The target is a bacterial protein containing a DUF5615 domain. Its binding site consists of a strand near the end of the chain, the loops on either side and neighbouring helices. A 63-residue minibinder pairs its first strand with that target strand and rests its helix against one of the target's helices.

Target sequence: MAKLLLDANLSWRLVAKVKLHFEDCLHVDSIGLTIPAKDVDIWNYAFASHFIIVTNDEDFLDFVNVKGFPPKVVLLRTGNQSNPYIEQLLVKHKADIQALSESKEYGVLELF

Starting binder: NDPNRADIRLLKTYRIPGDNYYYIVTVPLRYGDDGKPELRRPPTTTRVPIEEYEERLRRLERQ

The predicted pose of the binder on its target:
Amino acid sequence: MAKLLLDANLSWRLVAKVKLHFEDCLHVDSIGLTIPAKDVDIWNYAFASHFIIVTNDEDFLDFVNVKGFPPKVVLLRTGNQSNPYIEQLLVKHKADIQALSESKEYGVLELF
Amino acid sequence: NDPNRADIRLLKTYRIPGDNYYYIVTVPLRYGDDGKPELRRPPTTTRVPIEEYEERLRRLERQ
């Protein structure tokens, strides 16, 4: 089962609902980093604690492309969406996210 | 119009020792009738100069 770390641009209110479907779910504002957290500190936390970063921020692609994985990244290509929409999208793609977590080949999953 | 829009994309990155590029492979997939992802289009590979990506990362680390 995958552990998900939600980036600052996603609502912390998603955590409880998303956590029902995954091994764990946290929001970056709740992990003991400064607020707003630097992207590099989010990256390092996800690496050390074995989280997949869930974000709509393409800057995390630069981290993956240069540093490799882990951590893995789920990049949302959805534009502005409601919290129920984002919850449904992550749940719909649970199997894809689990496959990403286990992959030795792929570091990024983009969802639409 | 995108009746065959990809439902997901998977990305991987590699280097060839001795050259100055990152190679980024994008794999567009859609769900087939059996619910499993199927290749929608051939994978594409884009290459980006190493210095360009490393400078982008340095800028992000200064933020």

All structures and outcomes here come from computation, not from experiment. Each trial is built on and compared with the best design so far, and its changes carry forward only if the modelled interface improves. Changes are always in the binder.

## Trial 1: Ile8 and Arg56

With isoleucine 8 to asparagine and arginine 56 to asparagine, the modelled interface deteriorates. Ile8, on the first strand, lies against target Leu109, whereas Asn8 contacts target Leu111 and hydrogen bonds to His93 and the Phe112 backbone. On the binder's helix, Asn56 loses the salt bridge to target Asp62. The new polar contacts apparently fail to offset these losses.

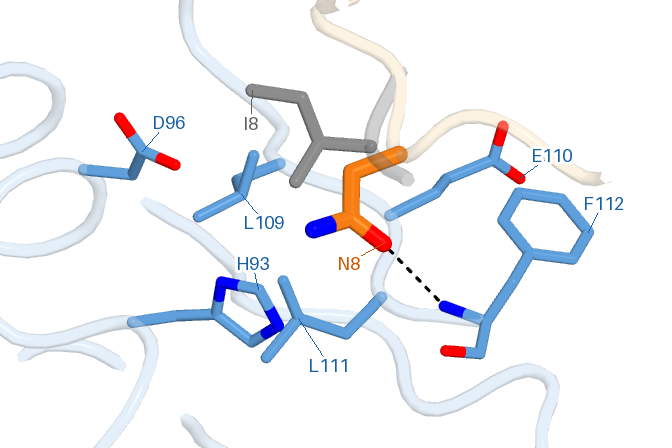
Isoleucine 8 (gray) to asparagine (orange), with target residues in blue, including His93, Leu109, Leu111 and Phe112. Only one of the repeated predictions is pictured each time, with dashes for its possible hydrogen bonds; only those that persist from model to model count as bonds in the text.

## Trial 2: Leu10, Lys12 and Arg56

Combining leucine 10 to glutamine, lysine 12 to leucine and arginine 56 to lysine makes the modelled interface deteriorate sharply. Gln10 gains a hydrogen bond to target Tyr106 but leaves target Leu109, and Leu12 cannot keep the salt bridge to target Glu105. One backbone hydrogen bond between the paired strands also disappears. Lys56 still pairs with target Asp62, so the strand changes are the likelier cause.

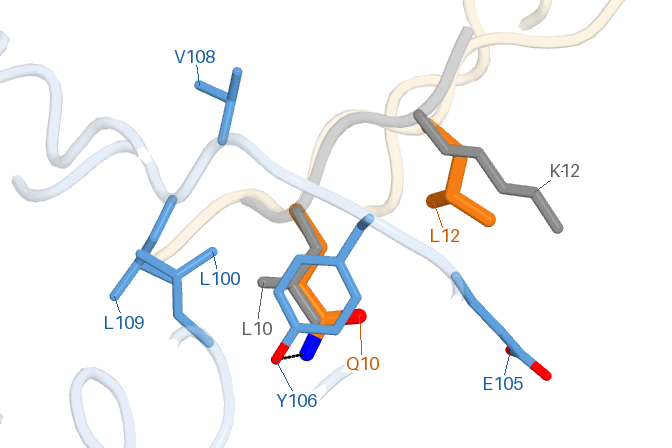
Leucine 10 to glutamine and lysine 12 to leucine, beside target Glu105, Tyr106 and Leu109.

## Trial 3: Val27 and Leu57

Valine 27 to isoleucine comes with leucine 57 to valine, and the modelled interface improves. On the second strand, either residue 27 rests on target Tyr106. On the helix, Val57 keeps target Phe63 and Val66 while trading Lys67 for Asp62. The shorter side chain may let the helix settle, since binder Tyr53 gains a hydrogen bond to target Asp62. Both changes carry forward.

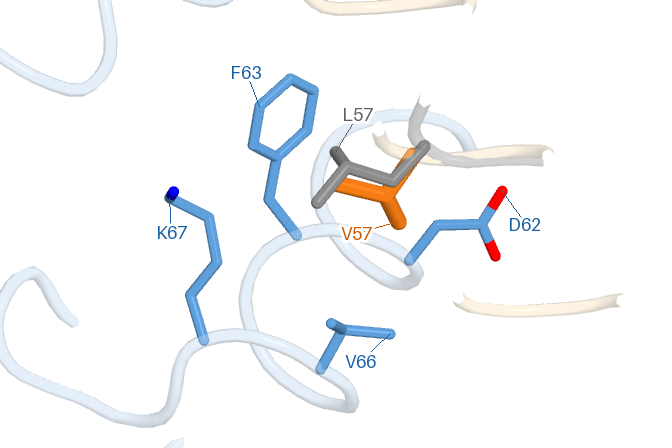
Leucine 57 to valine, among target Asp62, Phe63, Val66 and Lys67.

## Trial 4: Arg9 and Leu60

After arginine 9 to tyrosine and leucine 60 to tyrosine, the modelled interface deteriorates severely. Arg9 forms a salt bridge with target Glu110, and Leu60 sits against target Asp59. Neither tyrosine can be placed reliably, so lost charge and added bulk are only possible explanations.

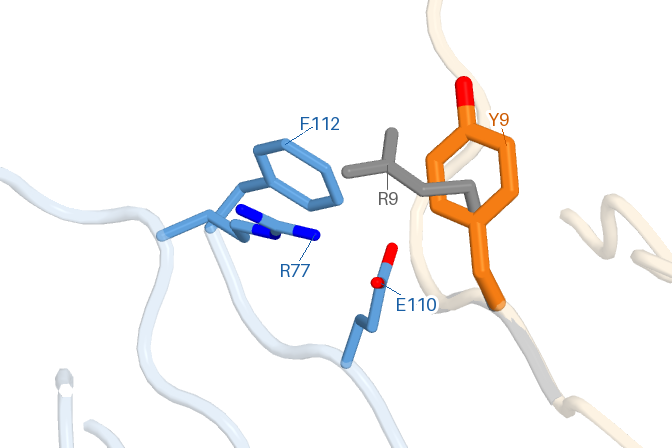
Arginine 9 to tyrosine, with target Arg77, Glu110 and Phe112.

## Trial 5: Arg5 and Asp7

The changes are arginine 5 to phenylalanine and aspartate 7 to threonine, and the modelled interface deteriorates. Both original residues, where a loop enters the first strand, only graze target Phe112. Thr7 does likewise, and Phe5 finds no lasting partner. Binder Tyr31 loses its contacts with target His93, so the effect may be indirect.

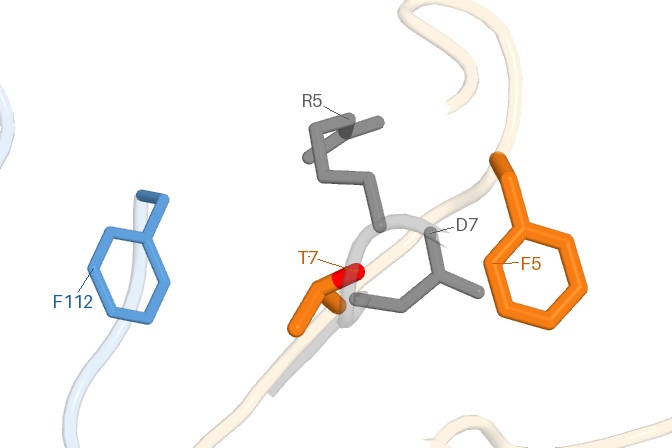
Arginine 5 to phenylalanine and aspartate 7 to threonine, near target Phe112.

## Trial 6: Ile24

Changing isoleucine 24 to threonine causes the modelled interface to deteriorate. Ile24 reaches from the second strand to target Asn65, which the smaller, more polar threonine hardly contacts. Binder Leu11 also loses target Leu61, suggesting that isoleucine's bulk supports the surrounding packing.

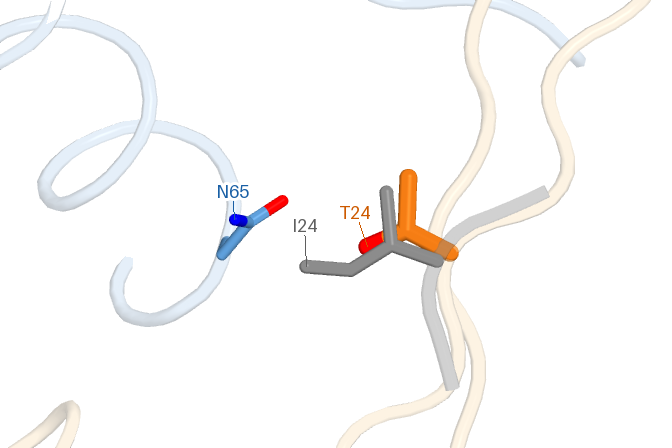
Isoleucine 24 to threonine, next to target Asn65.

## Trial 7: Tyr53

With tyrosine 53 to histidine, the modelled interface deteriorates. This helix position still touches target Asp62, Asn65 and Val66 and keeps its hydrogen bond to Asn65, but loses the one to Asp62. A smaller, more polar ring may be a poorer cover for the target's nonpolar Val66.

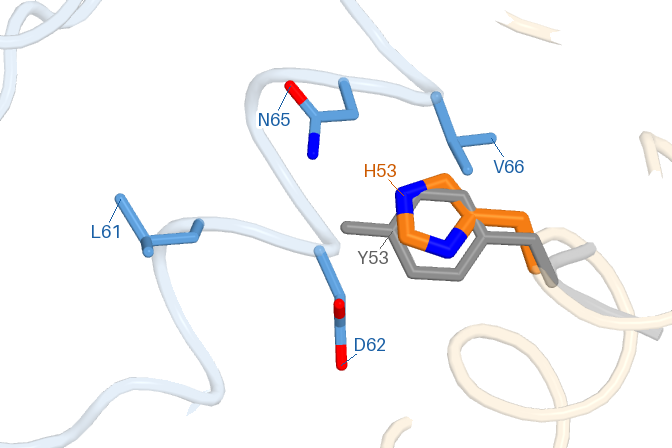
Tyrosine 53 to histidine, facing target Leu61, Asp62, Asn65 and Val66.

## Trial 8: Leu11

Leucine 11 to serine, made alone, sees the modelled interface deteriorate. From the first strand, Leu11 contacts target Leu61, Val108 and Glu110, and serine retains only Val108 of these. Extra backbone hydrogen bonds form along the strand, so the cost in this design probably lies in side-chain packing.

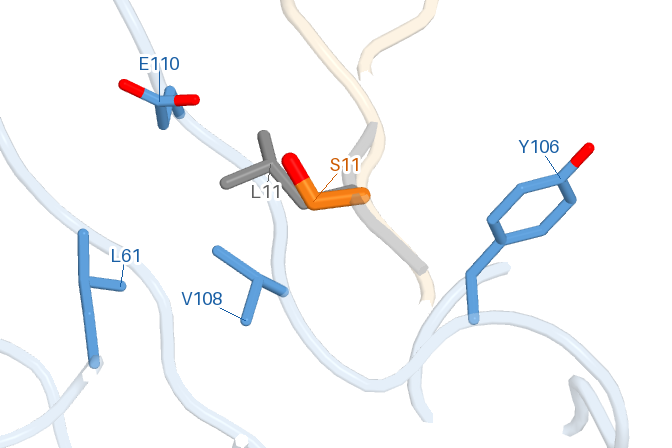
Leucine 11 to serine, with target Leu61, Tyr106, Val108 and Glu110.

## Trial 9: Arg9 and Arg56

When arginine 9 to leucine joins arginine 56 to valine, the modelled interface deteriorates greatly. Leu9 preserves the backbone pairing and the packing against target Glu110 and Phe112, but not the salt bridge to Glu110. Val56 gives up bridges to target Asp59 and Asp62. Leaving these acids unpaired seems to outweigh any relief from removing a positive charge near target Arg77.

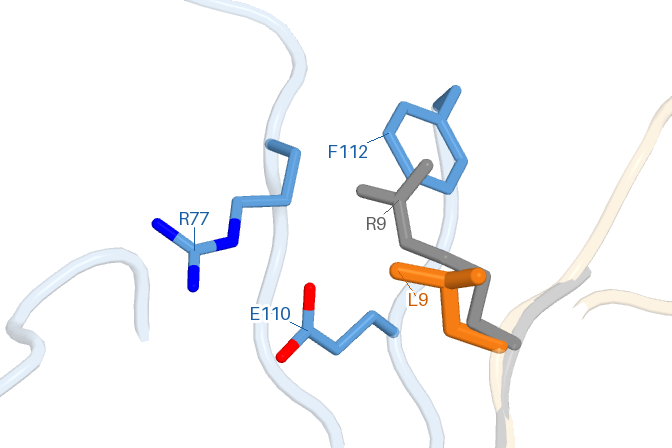
Arginine 9 to leucine, beside target Arg77, Glu110 and Phe112.

## Trial 10: Ala6, Asp7 and Tyr22

Alanine 6 to leucine, aspartate 7 to glutamate and tyrosine 22 to phenylalanine leave the modelled interface about the same. Leu6 reaches target Lys92 and Glu7 meets target Phe112, while some contacts elsewhere lapse. Phe22 covers target Val66 as tyrosine does, suggesting that this contact depends on the ring more than the hydroxyl. None of the changes is kept.

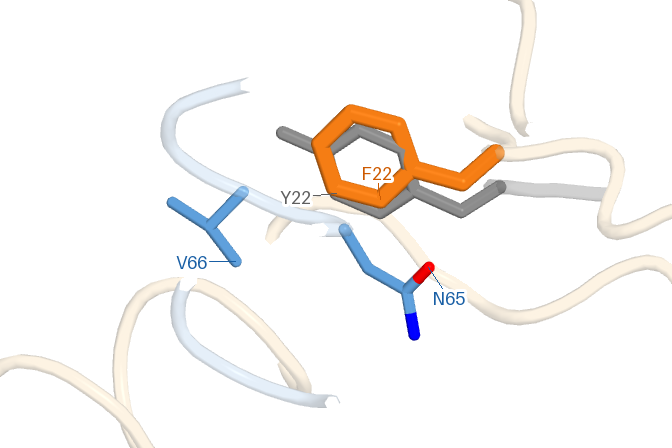
Tyrosine 22 to phenylalanine, near target Asn65 and Val66.

## Trial 11: Ile24

On changing isoleucine 24 to valine, the modelled interface deteriorates. Like threonine, valine scarcely reaches target Asn65, and binder Leu11 and Tyr53 lose their respective contacts with target Leu61 and Asp62. Since valine is nonpolar, the shared problem appears to be insufficient length.

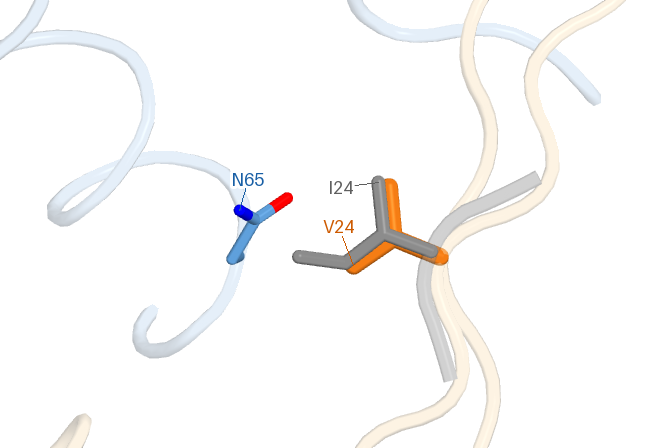
Isoleucine 24 to valine, next to target Asn65.

## Trial 12: Leu11 and Val57

Pairing leucine 11 to serine with valine 57 to leucine makes the modelled interface deteriorate steeply. Ser11 again sheds target Leu61 and Glu110. Leu57 exchanges target Asp62 for Lys67, and binder Tyr53 also loses that aspartate. The drop exceeds that for serine alone, which argues for valine at 57 in this setting.

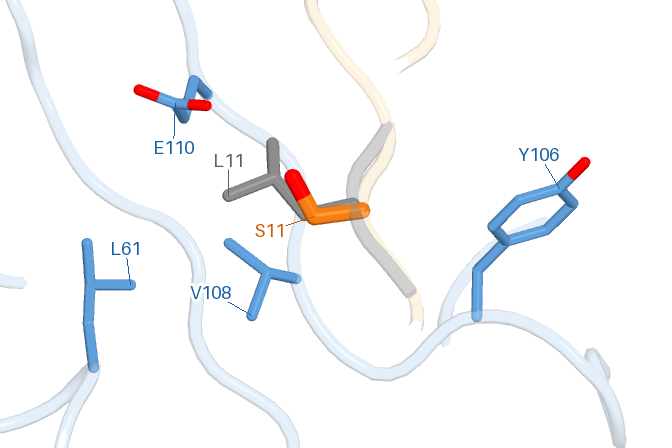
Leucine 11 to serine, among target Leu61, Tyr106, Val108 and Glu110.

## Trial 13: Lys12, Ile24 and Arg62

Under lysine 12 to serine, isoleucine 24 to valine and arginine 62 to lysine, the modelled interface deteriorates sharply. Ser12 replaces the salt bridge to target Glu105 with a hydrogen bond to its backbone, and Val24 again falls short of target Asn65. Binder residue 62 has little target contact to lose, so the missing Lys12 charge plausibly explains why this fares worse than Val24 alone.

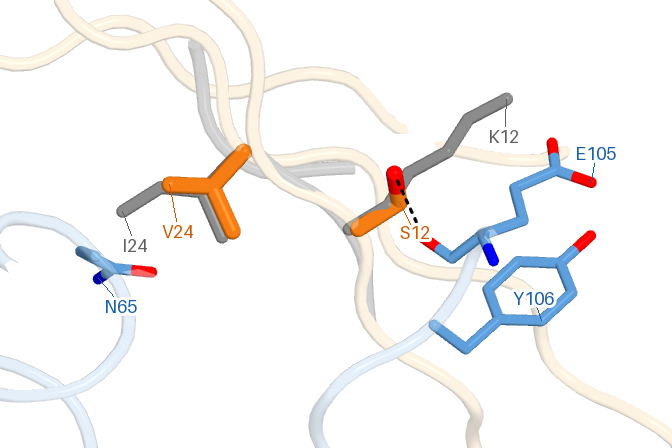
Lysine 12 to serine and isoleucine 24 to valine, with target Asn65, Glu105 and Tyr106.

## Trial 14: Tyr31 and Leu60

With tyrosine 31 to histidine and leucine 60 to asparagine, the modelled interface is essentially unchanged. His31, on the second strand, keeps the hydrogen bond to target Asp96 but loses target His93. Asn60 adds a hydrogen bond to target Asp59 and touches target Phe63. Both positions may be tolerant, or the effects may cancel. Neither change carries forward.

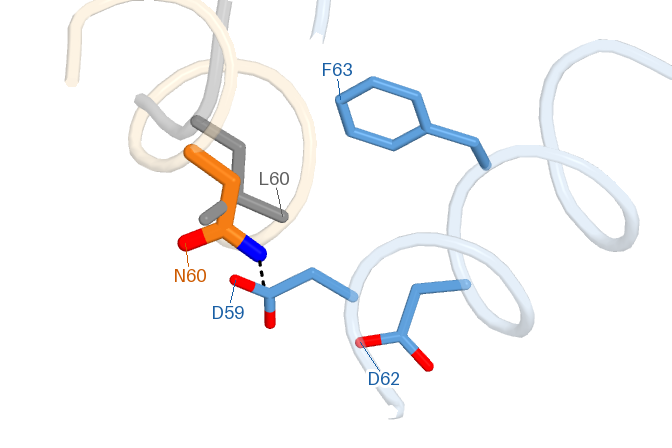
Leucine 60 to asparagine, facing target Asp59, Asp62 and Phe63.

## Trial 15: Tyr53

With tyrosine 53 to leucine, the modelled interface improves. Leucine stays against target Asp62 and Val66 while giving up the hydrogen bonds to target Asp62 and Asn65. Taken with the histidine result, this suggests that a nonpolar fit matters more here than hydrogen bonding, for which water can compete. Leu53 joins the best design so far.

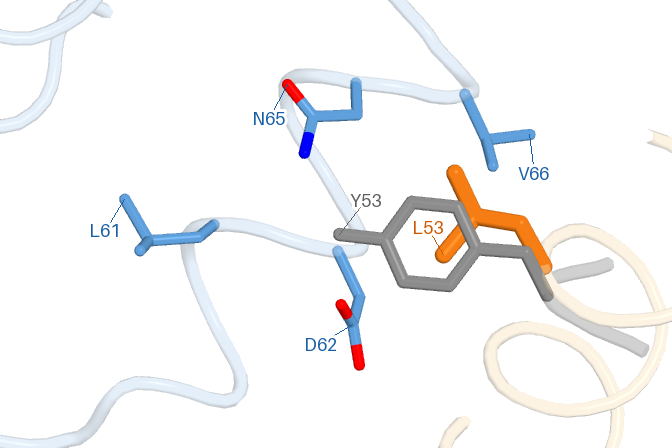
Tyrosine 53 to leucine, beside target Leu61, Asp62, Asn65 and Val66.

## Trial 16: Ala6

Alanine 6 to isoleucine makes no appreciable difference to the modelled interface. The larger loop residue lies against target Phe112, which alanine only brushes. That peripheral contact seems insufficient by itself, and the change is not kept.

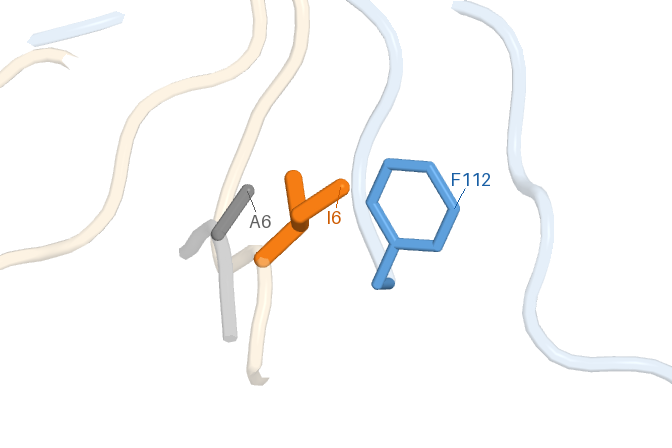
Alanine 6 to isoleucine, near target Phe112.

## Trial 17: Ala6, Ile27 and Pro37

Alanine 6 to isoleucine, isoleucine 27 to valine and proline 37 to leucine come together, and the modelled interface improves. Ile6 meets target Phe112, Val27 keeps target Tyr106, and Leu37, on the third strand, just grazes target Asp96. Binder Asp7 gains a backbone hydrogen bond to target Phe112. The longer strand pairing may help, though no single change can take the credit. All three carry forward.

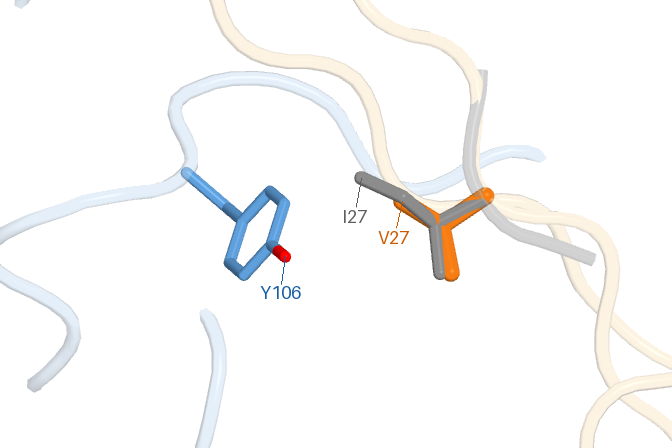
Isoleucine 27 to valine, next to target Tyr106.

## Trial 18: Leu11, Arg40 and Val57

Following leucine 11 to serine, arginine 40 to valine and valine 57 to leucine, the modelled interface holds roughly level. Ser11 loses target Glu110, Leu57 trades target Asp62 for Lys67, and binder loop residue 40 has no stable target contact in either form. Binder Arg56 and Leu60 gain packing against target Asp62, but the contacts do not clearly explain why a previously costly pair is tolerated here. The changes are not kept.

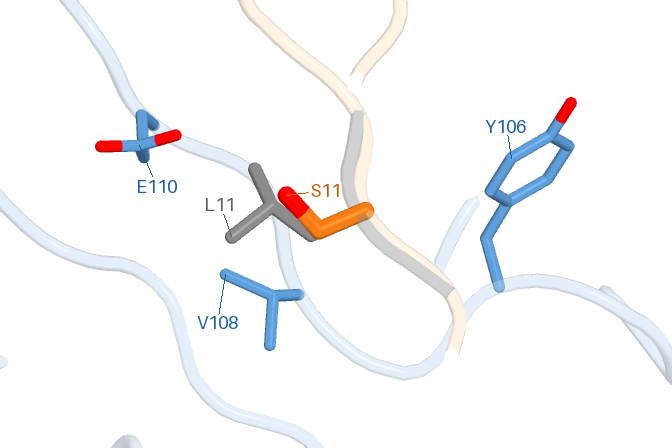
Leucine 11 to serine, with target Tyr106, Val108 and Glu110.

## The final design

The best design overall comes from trial 17 and differs from the start by Ile6, Leu37, Leu53 and Val57. Its modelled interface is greatly improved over the start and is predicted with confidence.

Final binder: NDPNRIDIRLLKTYRIPGDNYYYIVTVPLRYGDDGKLELRRPPTTTRVPIEELEERVRRLERQ

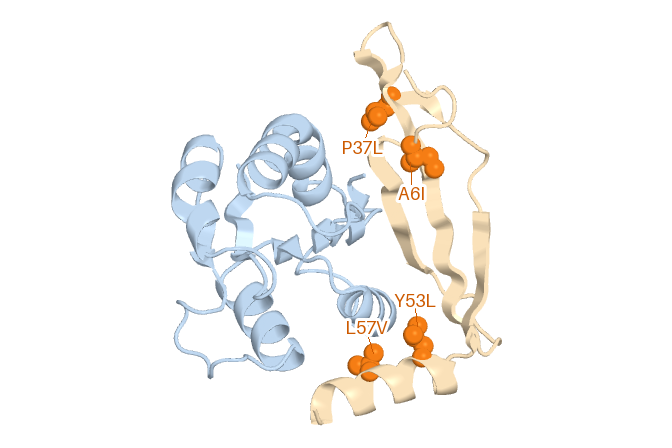
The final complex, with the target pale blue, the binder pale orange and side chains that differ from the start as orange spheres.

## What this target wants

The predictions favor a binder strand whose backbone pairs with the target from Gly107 to Phe112. Nonpolar binder residues at 8 and 10 cover target Leu109, with 10 and 27 against target Tyr106. Leucine is the safer choice at binder position 11, although serine is tolerated in one combination. Positive side chains at binder positions 9, 12 and 56 meet target Glu110, Glu105 and Asp62, respectively.

Against the target helix bearing Asp62, Phe63, Asn65 and Val66, the models prefer aliphatic binder residues of the appropriate size: isoleucine at 24, leucine at 53 and, depending on context, valine at 57. An aromatic ring at binder position 22 adds cover for target Val66.

The predictions argue against shortening binder residue 24 or placing histidine at 53. They also disfavor polar residues at 8 and 10 and removal of the three positive charges, although that evidence comes from combined changes. An extra hydrogen bond is no dependable substitute for well-fitted packing or a salt bridge at this site.